Interviewer: The target is gamma-crystallin-1 from Xenopus laevis: MGKIFFYEERNFQGRHYECGSDYSDLSSYFNRCNSIRVEGGNWILYEHPSYKGNQYYLWKGEYPDFQRWMGFNDSIRSCRFLPNYQGQYKMRIYERGDYQGQMMEFFDDCPNTYERFNFHDIHSCNVFDGHWMFYEEPNYRGRQYYLRPGEYRRYNDWGASSPRIGSFRRVYHRF

The starting design is an 85-residue minibinder: GSGEILSEEFFKDLEELVKKIDSINKTVPDEDEGEDLIDEALAELIKKHPSTSLDSIADALSKKYKQNLKIEVLNYLRAVKRKFQ

Structure prediction before any mutation:
Amino acid sequence: MGKIFFYEERNFQGRHYECGSDYSDLSSYFNRCNSIRVEGGNWILYEHPSYKGNQYYLWKGEYPDFQRWMGFNDSIRSCRFLPNYQGQYKMRIYERGDYQGQMMEFFDDCPNTYERFNFHDIHSCNVFDGHWMFYEEPNYRGRQYYLRPGEYRRYNDWGASSPRIGSFRRVYHRF
Amino acid sequence: GSGEILSEEFFKDLEELVKKIDSINKTVPDEDEGEDLIDEALAELIKKHPSTSLDSIADALSKKYKQNLKIEVLNYLRAVKRKFQ
Repeated sequence: MGKIFFYEERNFQGRHYECGSDYSDLSSYFNRCNSIRVEGGNWILYEHPSYKGNQYYLWKGEYPDFQRWMGFNDSIRSCRFLPNYQGQYKMRIYERGDYQGQMMEFFDDCPNTYERFNFHDIHSCNVFDGHWMFYEEPNYRGRQYYLRPGEYRRYNDWGASSPRIGSFRRVYHRF
Repeated sequence: GSGEILSEEFFKDLEELVKKIDSINKTVPDEDEGEDLIDEALAELIKKHPSTSLDSIADALSKKYKQNLKIEVLNYLRAVKRKFQ
């Protein structure tokens, strides 16, 4: 059961709004979000409506300002509740679009793609099991992109404007 | 934190906590009930070791589970401490 509170002001001050599931447009409820409490589930928050713009992965916890979720502004306009998953993790990444070129399979986190293989660009991907976060920089830094099980023929399919991925890790619901 | 020395008692309690969390995940089918039990177990560890920083606890837990999740675990522990204060 998802449970997230969006606060208009820092440090959980001002008006707040509760959400328990996916919501494609939060603009009807609030116009700024400066702190967040996640009391249930894990979440992907999006800068714009319809799951567009910067993406932020939040565990259960407290986020007293937008820097705590690695954001640059107070814009949160859509959200996804992440399902609890306690199974295997498997994905394939490809050098070129449409699953072409060199490929590698992963079952676990990769903190630095530069050290694992000779290229940093991922143009397509199959996610077979589990949920994953891609990061543009090594060590889970920079812009981040959420991938659920499915087919991603081009990097735009996970919301990126660049194929550069420096790290990636599995998405966990809890311990 | 970063200079904090953790006791053998703390690590013993941490191991027991990890076993308890694993047991809850395997035997409690209701997600909300399981989460509440895990929160309670975490709160017990925090209360038993009041001089141990949440940063150190988060670091130790992330090493036991998913070493690349220290920040996420720290945010979680802050919420647990607030819930049970």

How does it sit?

Designer: Binder helix 4 lies along target W59 through Y63, with its E72 pairing with target R169. On helix 2, binder E35 and D39 pair with target K60. Several binder side chains gather around the target's terminal R174 and F175. These structures, and every rise or fall in binding, are computed and have not been checked by measurement.

Interviewer: What does the binder replacement N25->K do?

Designer: Computed binding is about unchanged, so the starting design stays. Lysine keeps the hydrogen bond to the target's F175 backbone but loses the one to R174.

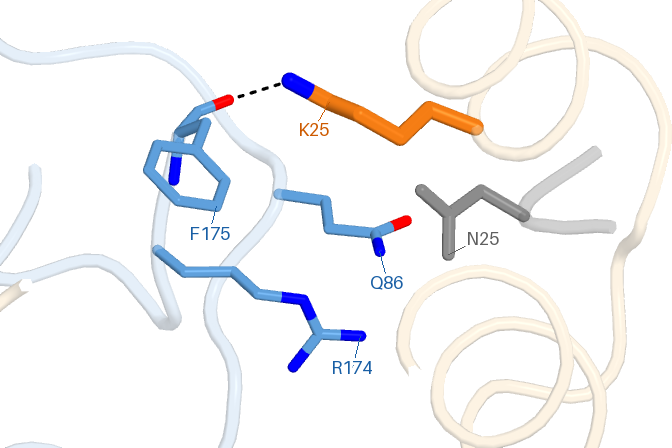
N25->K near target Q86, R174 and F175, with the old side chain gray, the new one orange and target residues blue. Only one of the repeated predictions is pictured each time, with dashes for its possible hydrogen bonds; the discussion ignores those that don't recur across predictions.

Interviewer: And L42->M + Y65->V?

Designer: This is predicted to bind better and becomes the best design so far. Methionine rests against target F175, which leucine only grazed, and valine still touches that ring. The pose also shifts, so neither replacement can take the credit alone.

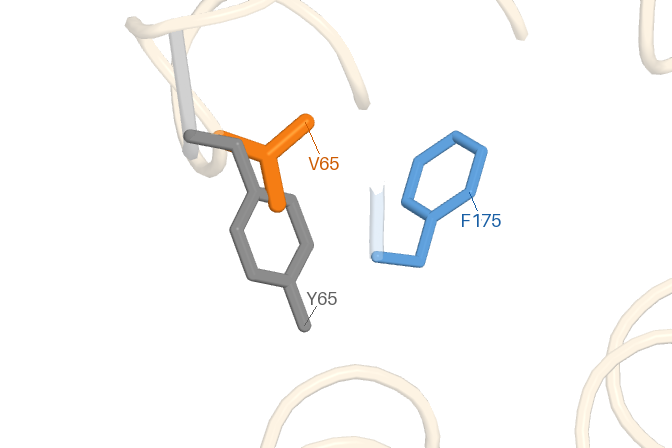
Y65->V beside target F175, with the old binder overlaid on the new pose.

Interviewer: What about N25->K on this background?

Designer: Computed binding goes up, and K25 is kept. It lies against target F175 instead of bonding to its backbone. The replacement was neutral earlier, so its value seems to depend on its surroundings.

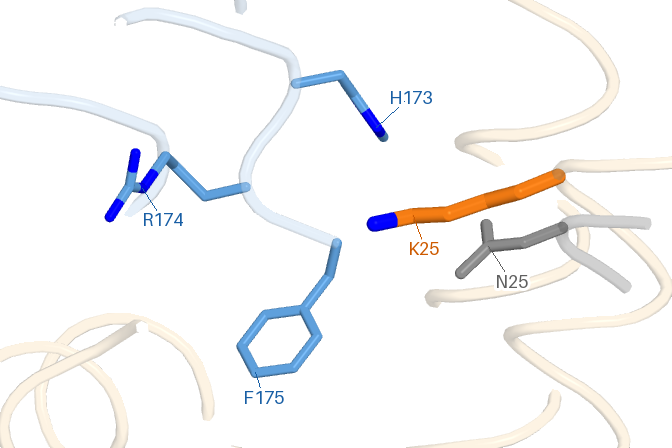
N25->K near target H173, R174 and F175.

Interviewer: How does E35->T + E72->I + R78->H fare?

Designer: It is expected to hurt greatly and is dropped. The binder can't be placed reliably. The old residues formed salt bridges with target K60, R169 and E62 respectively, and losing those together is a plausible cause.

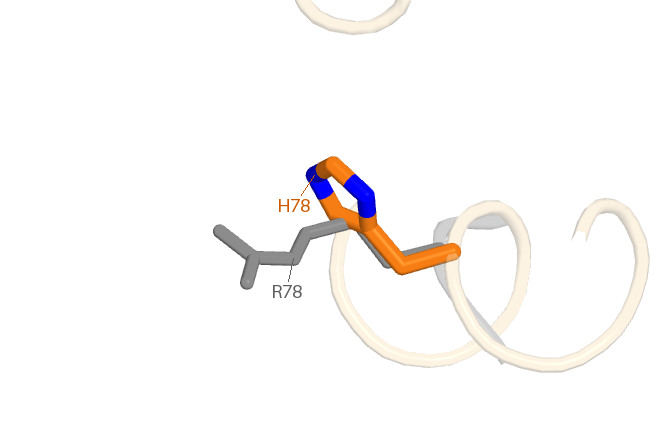
R78->H, with the old binder overlaid on the new pose.

Interviewer: And K25->D + E35->M + Y76->W?

Designer: That design is far inferior by the score, with no dependable placement. It alters lysine's contact with target F175, removes a salt bridge to K60, and enlarges the ring lying against W59, K60 and F175. Any of these could be responsible.

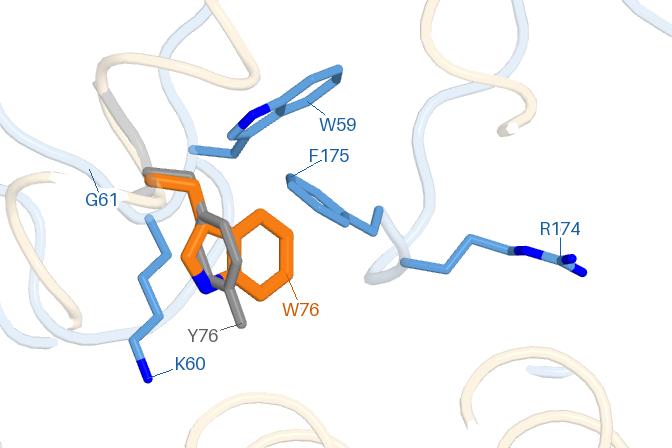
Y76->W among target W59, K60 and F175.

Interviewer: What happens with E31->H + D39->Y?

Designer: Computed binding goes down sharply, and the pose becomes uncertain. Binder E31 hydrogen-bonded to target N84, and binder D39 paired with target K60. Both acids go at once, so their effects can't be separated.

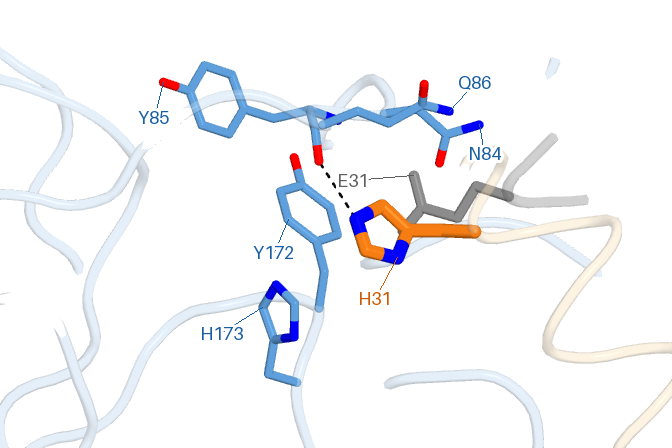
E31->H near target N84, Q86 and Y172, with the old binder overlaid on the new pose.

Interviewer: And N75->W alone?

Designer: It is predicted to bind far worse, without a trustworthy pose. Asparagine fitted against target E62 and Y63 and hydrogen-bonded to R68, while its backbone bonded to that of E62. Tryptophan is probably too bulky for so close an approach.

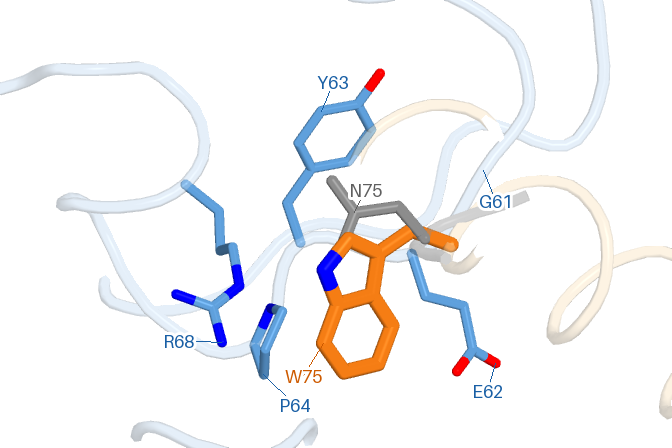
N75->W beside target E62, Y63 and R68.

Interviewer: What about E31->Y + Q67->E?

Designer: Predicted binding stays about level, so neither is kept. Tyrosine hydrogen-bonds to target N42 and touches N84, Q86 and Y172. Meanwhile, binder position 67 loses its hydrogen bond to target Y172. Gains and losses may cancel.

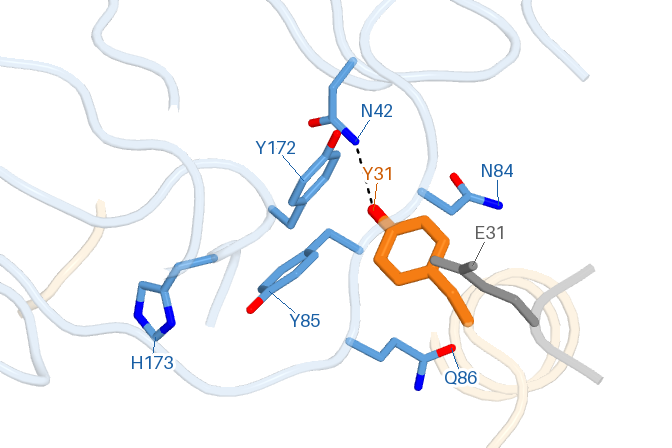
E31->Y among target N42, N84, Q86 and Y172.

Interviewer: And K25->E + E31->N + E35->H?

Designer: The combination is expected to reduce affinity. Binder E25 gains a salt bridge to target R174, and binder N31 a hydrogen bond to target Q86, but histidine gives up the bridge to target K60. With such mixed changes, the contacts don't explain the decline.

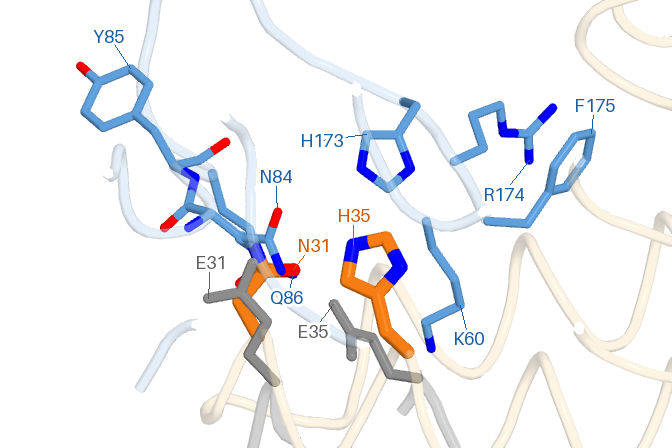
E35->H + E31->N near target K60, N84, Q86 and R174.

Interviewer: How about E31->M + I38->Q + Y76->Q?

Designer: Computed binding falls steeply, and no reliable pose emerges. Binder I38 and Y76 both touched target F175, so polar glutamines may cover that ring poorly, though the replacement at 31 could also contribute.

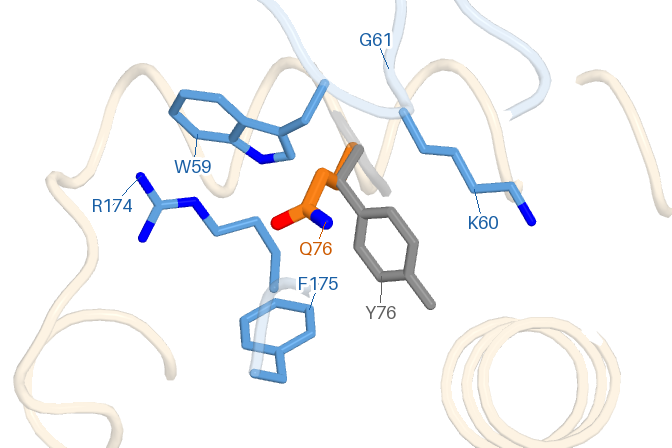
Y76->Q near target W59, K60 and F175.

Interviewer: What does Q67->E do by itself?

Designer: It is expected to hurt. The backbone bond to target R169 survives, but the hydrogen bond to Y172 becomes simple contact. Glutamine can donate a side-chain hydrogen bond and glutamate can't, which may matter here.

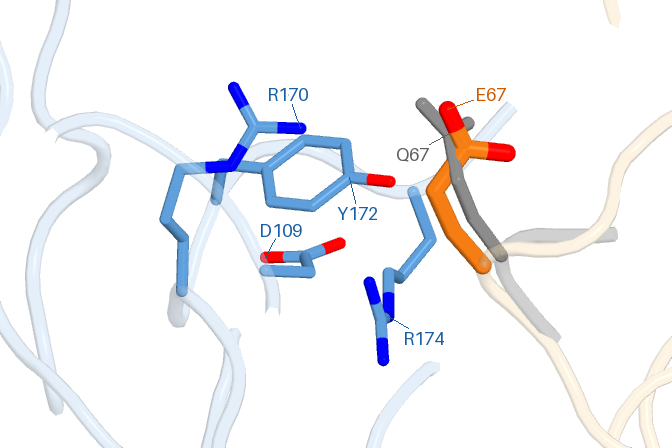
Q67->E near target D109, R170, Y172 and R174.

Interviewer: And R82->S?

Designer: That is inferior by the score. Serine avoids arginine's closeness to the like-charged target R37, but loses contact with it and trades the salt bridge with target E62 for a hydrogen bond. Arginine's reach and charge pairing apparently outweigh the repulsion.

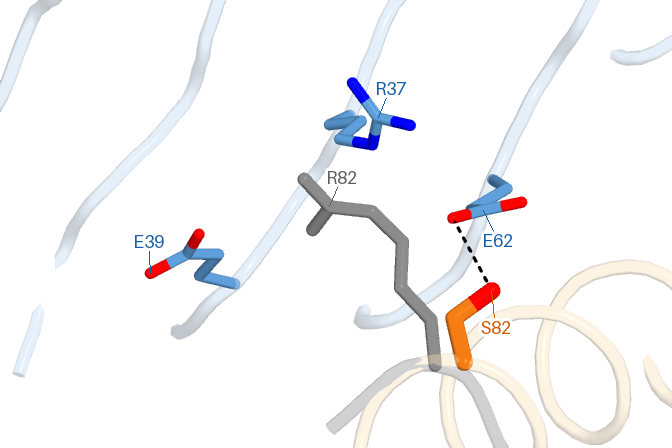
R82->S near target R37, E39 and E62.

Interviewer: What about E72->Q?

Designer: It is expected to reduce affinity greatly, leaving the binder's position unresolved. Glutamate lay against target W59 and paired with R169. Glutamine is nearly the same size but neutral, which suggests the charge is what counts.

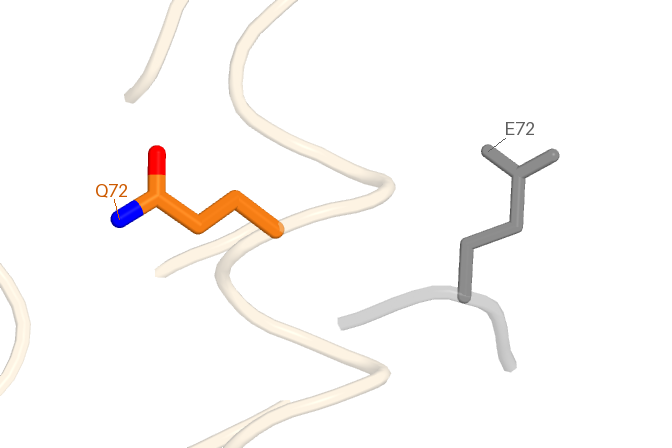
E72->Q, with the old binder overlaid on the new pose.

Interviewer: And Q67->E + N68->P?

Designer: This is predicted to bind much worse, and the best design so far stands. Binder Q67 bonded to target Y172 and R169, and binder N68 touched target W59. The new contacts are too uncertain to read. Q67->E was unfavorable alone, but proline's share is unclear.

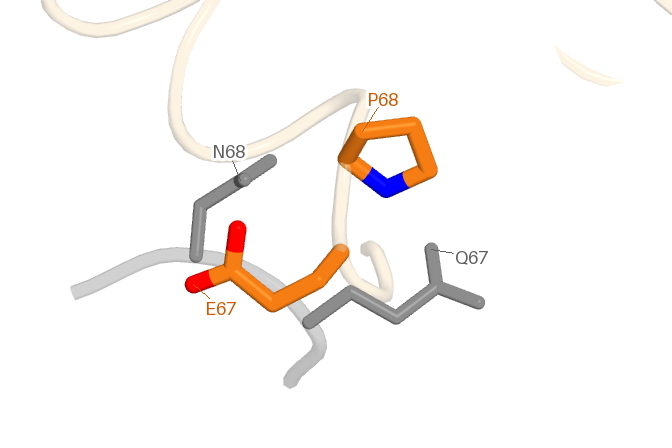
Q67->E + N68->P, with the old binder overlaid on the new pose.

Interviewer: How does E31->Y + V65->Y + N68->P fare?

Designer: Computed binding goes up greatly, making this the best design so far. Binder Y31 still meets target N84 and adds hydrogen bonds to R174 and, through its backbone, Q86. The restored Y65 reaches target F175, which valine had stopped touching. Proline extends the contact at 68 from target W59 to R174 and F175, and may stiffen the loop. Fuller coverage of the target's tail probably helps, but the credit belongs to the set.

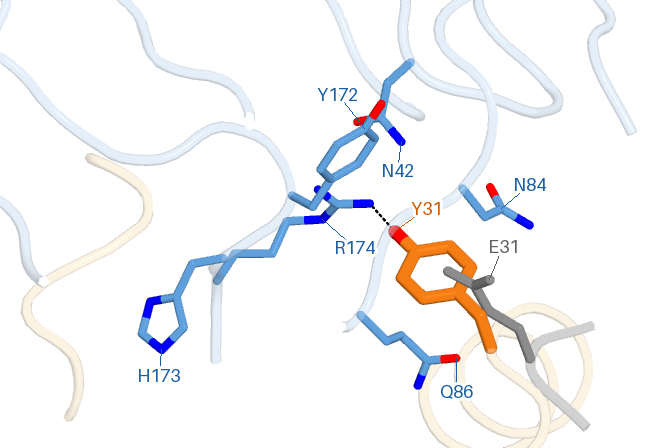
E31->Y among target N84, Q86 and R174.

Interviewer: And P29->N + Y31->Q?

Designer: The pair is expected to hurt and isn't kept. Binder position 29 only brushes target Q86 either way. Glutamine still touches target N84 and Q86 but lacks tyrosine's hydrogen bonds to Q86 and R174, a possible reason.

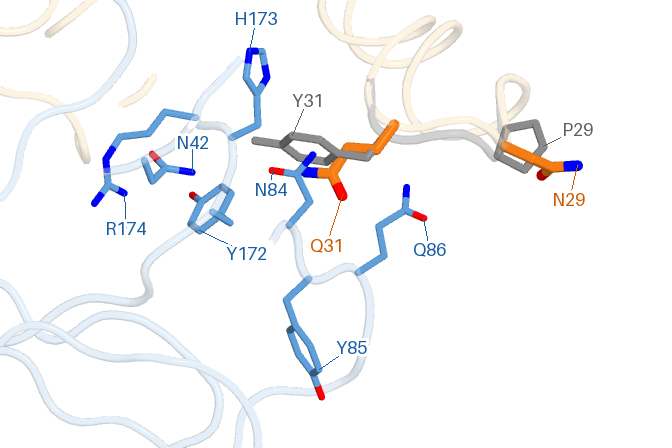
Y31->Q + P29->N near target N84, Q86 and R174.

Interviewer: What about P68->V + E72->M + R82->Q?

Designer: It is far inferior by the score. Valine retains only target W59, methionine touches target L58 and W59 without bridging to R169, and glutamine loses the bridge to target E62. That fits the earlier single replacements at 72 and 82.

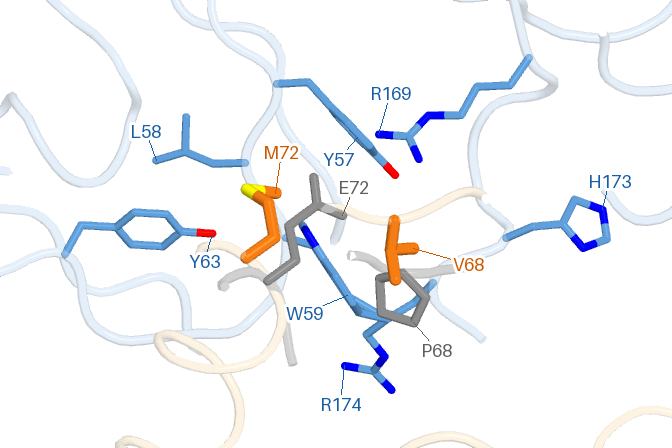
P68->V + E72->M near target L58, W59, R169 and R174.

Interviewer: And Y31->D + D39->W?

Designer: Computed binding goes down. Aspartate hydrogen-bonds to target Q86 but not R174, while tryptophan touches target K60 without pairing with its charge. Either loss could matter.

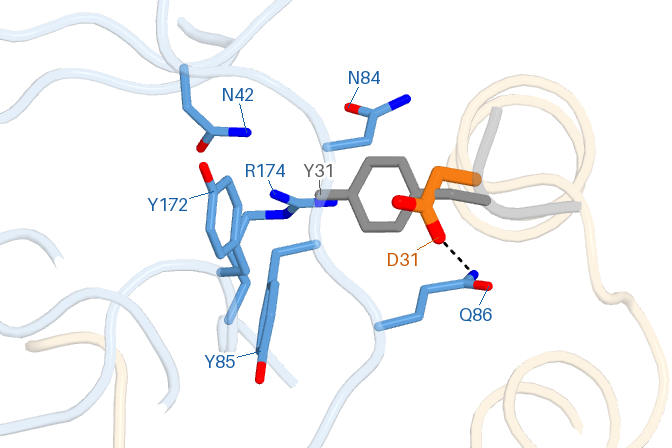
Y31->D near target N84, Q86 and R174.

Interviewer: What happens with Y31->I + E35->K + N75->T?

Designer: It is predicted to bind far worse, with no credible placement, and is dropped. Binder Y31 and E35 both engaged target R174, which lysine might repel. Threonine may also be too short to reach target R68 as asparagine did.

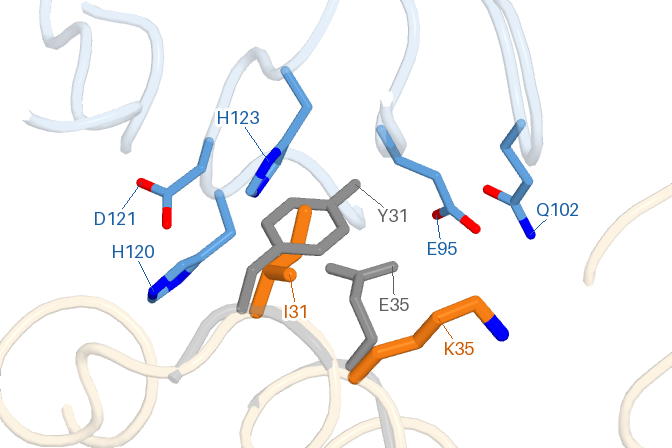
Y31->I + E35->K near target E95, Q102, H120 and D121, with the old binder overlaid on the new pose.

Interviewer: Which design is best overall?

Designer: The one carrying N25->K + E31->Y + L42->M + N68->P, with Y65 as it began. It is predicted to bind far better than the start, with a confidently modelled interface: GSGEILSEEFFKDLEELVKKIDSIKKTVPDYDEGEDLIDEAMAELIKKHPSTSLDSIADALSKKYKQPLKIEVLNYLRAVKRKFQ

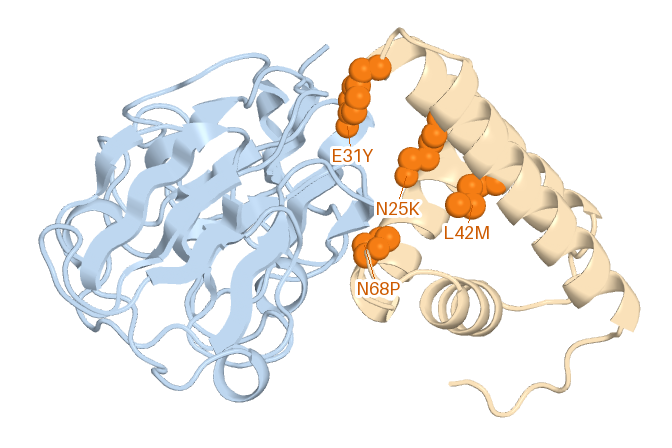
The final complex, with the target pale blue, the binder pale orange and side chains that differ from the start as orange spheres.

Interviewer: So what does this target want from a binder?

Designer: The predictions favor an acid at binder 72 facing target R169, a compact asparagine at 75 beside target E62 and R68, and a long positive side chain at 82 for target E62. They also prefer glutamine over glutamate at binder 67 and, in the right surroundings, lysine at 25 against target F175. Single replacements support each of these.

Combined replacements suggest surrounding target F175 with nonpolar and aromatic side chains, as binder M42, Y65, P68 and Y76 do. They also favor tyrosine at binder 31 by target N84, Q86 and R174, and acids at binder 35 and 39 for target R174 and K60. The predictions discourage neutralizing those salt bridges, crowding position 75, or stripping the nonpolar cover from the target's tail.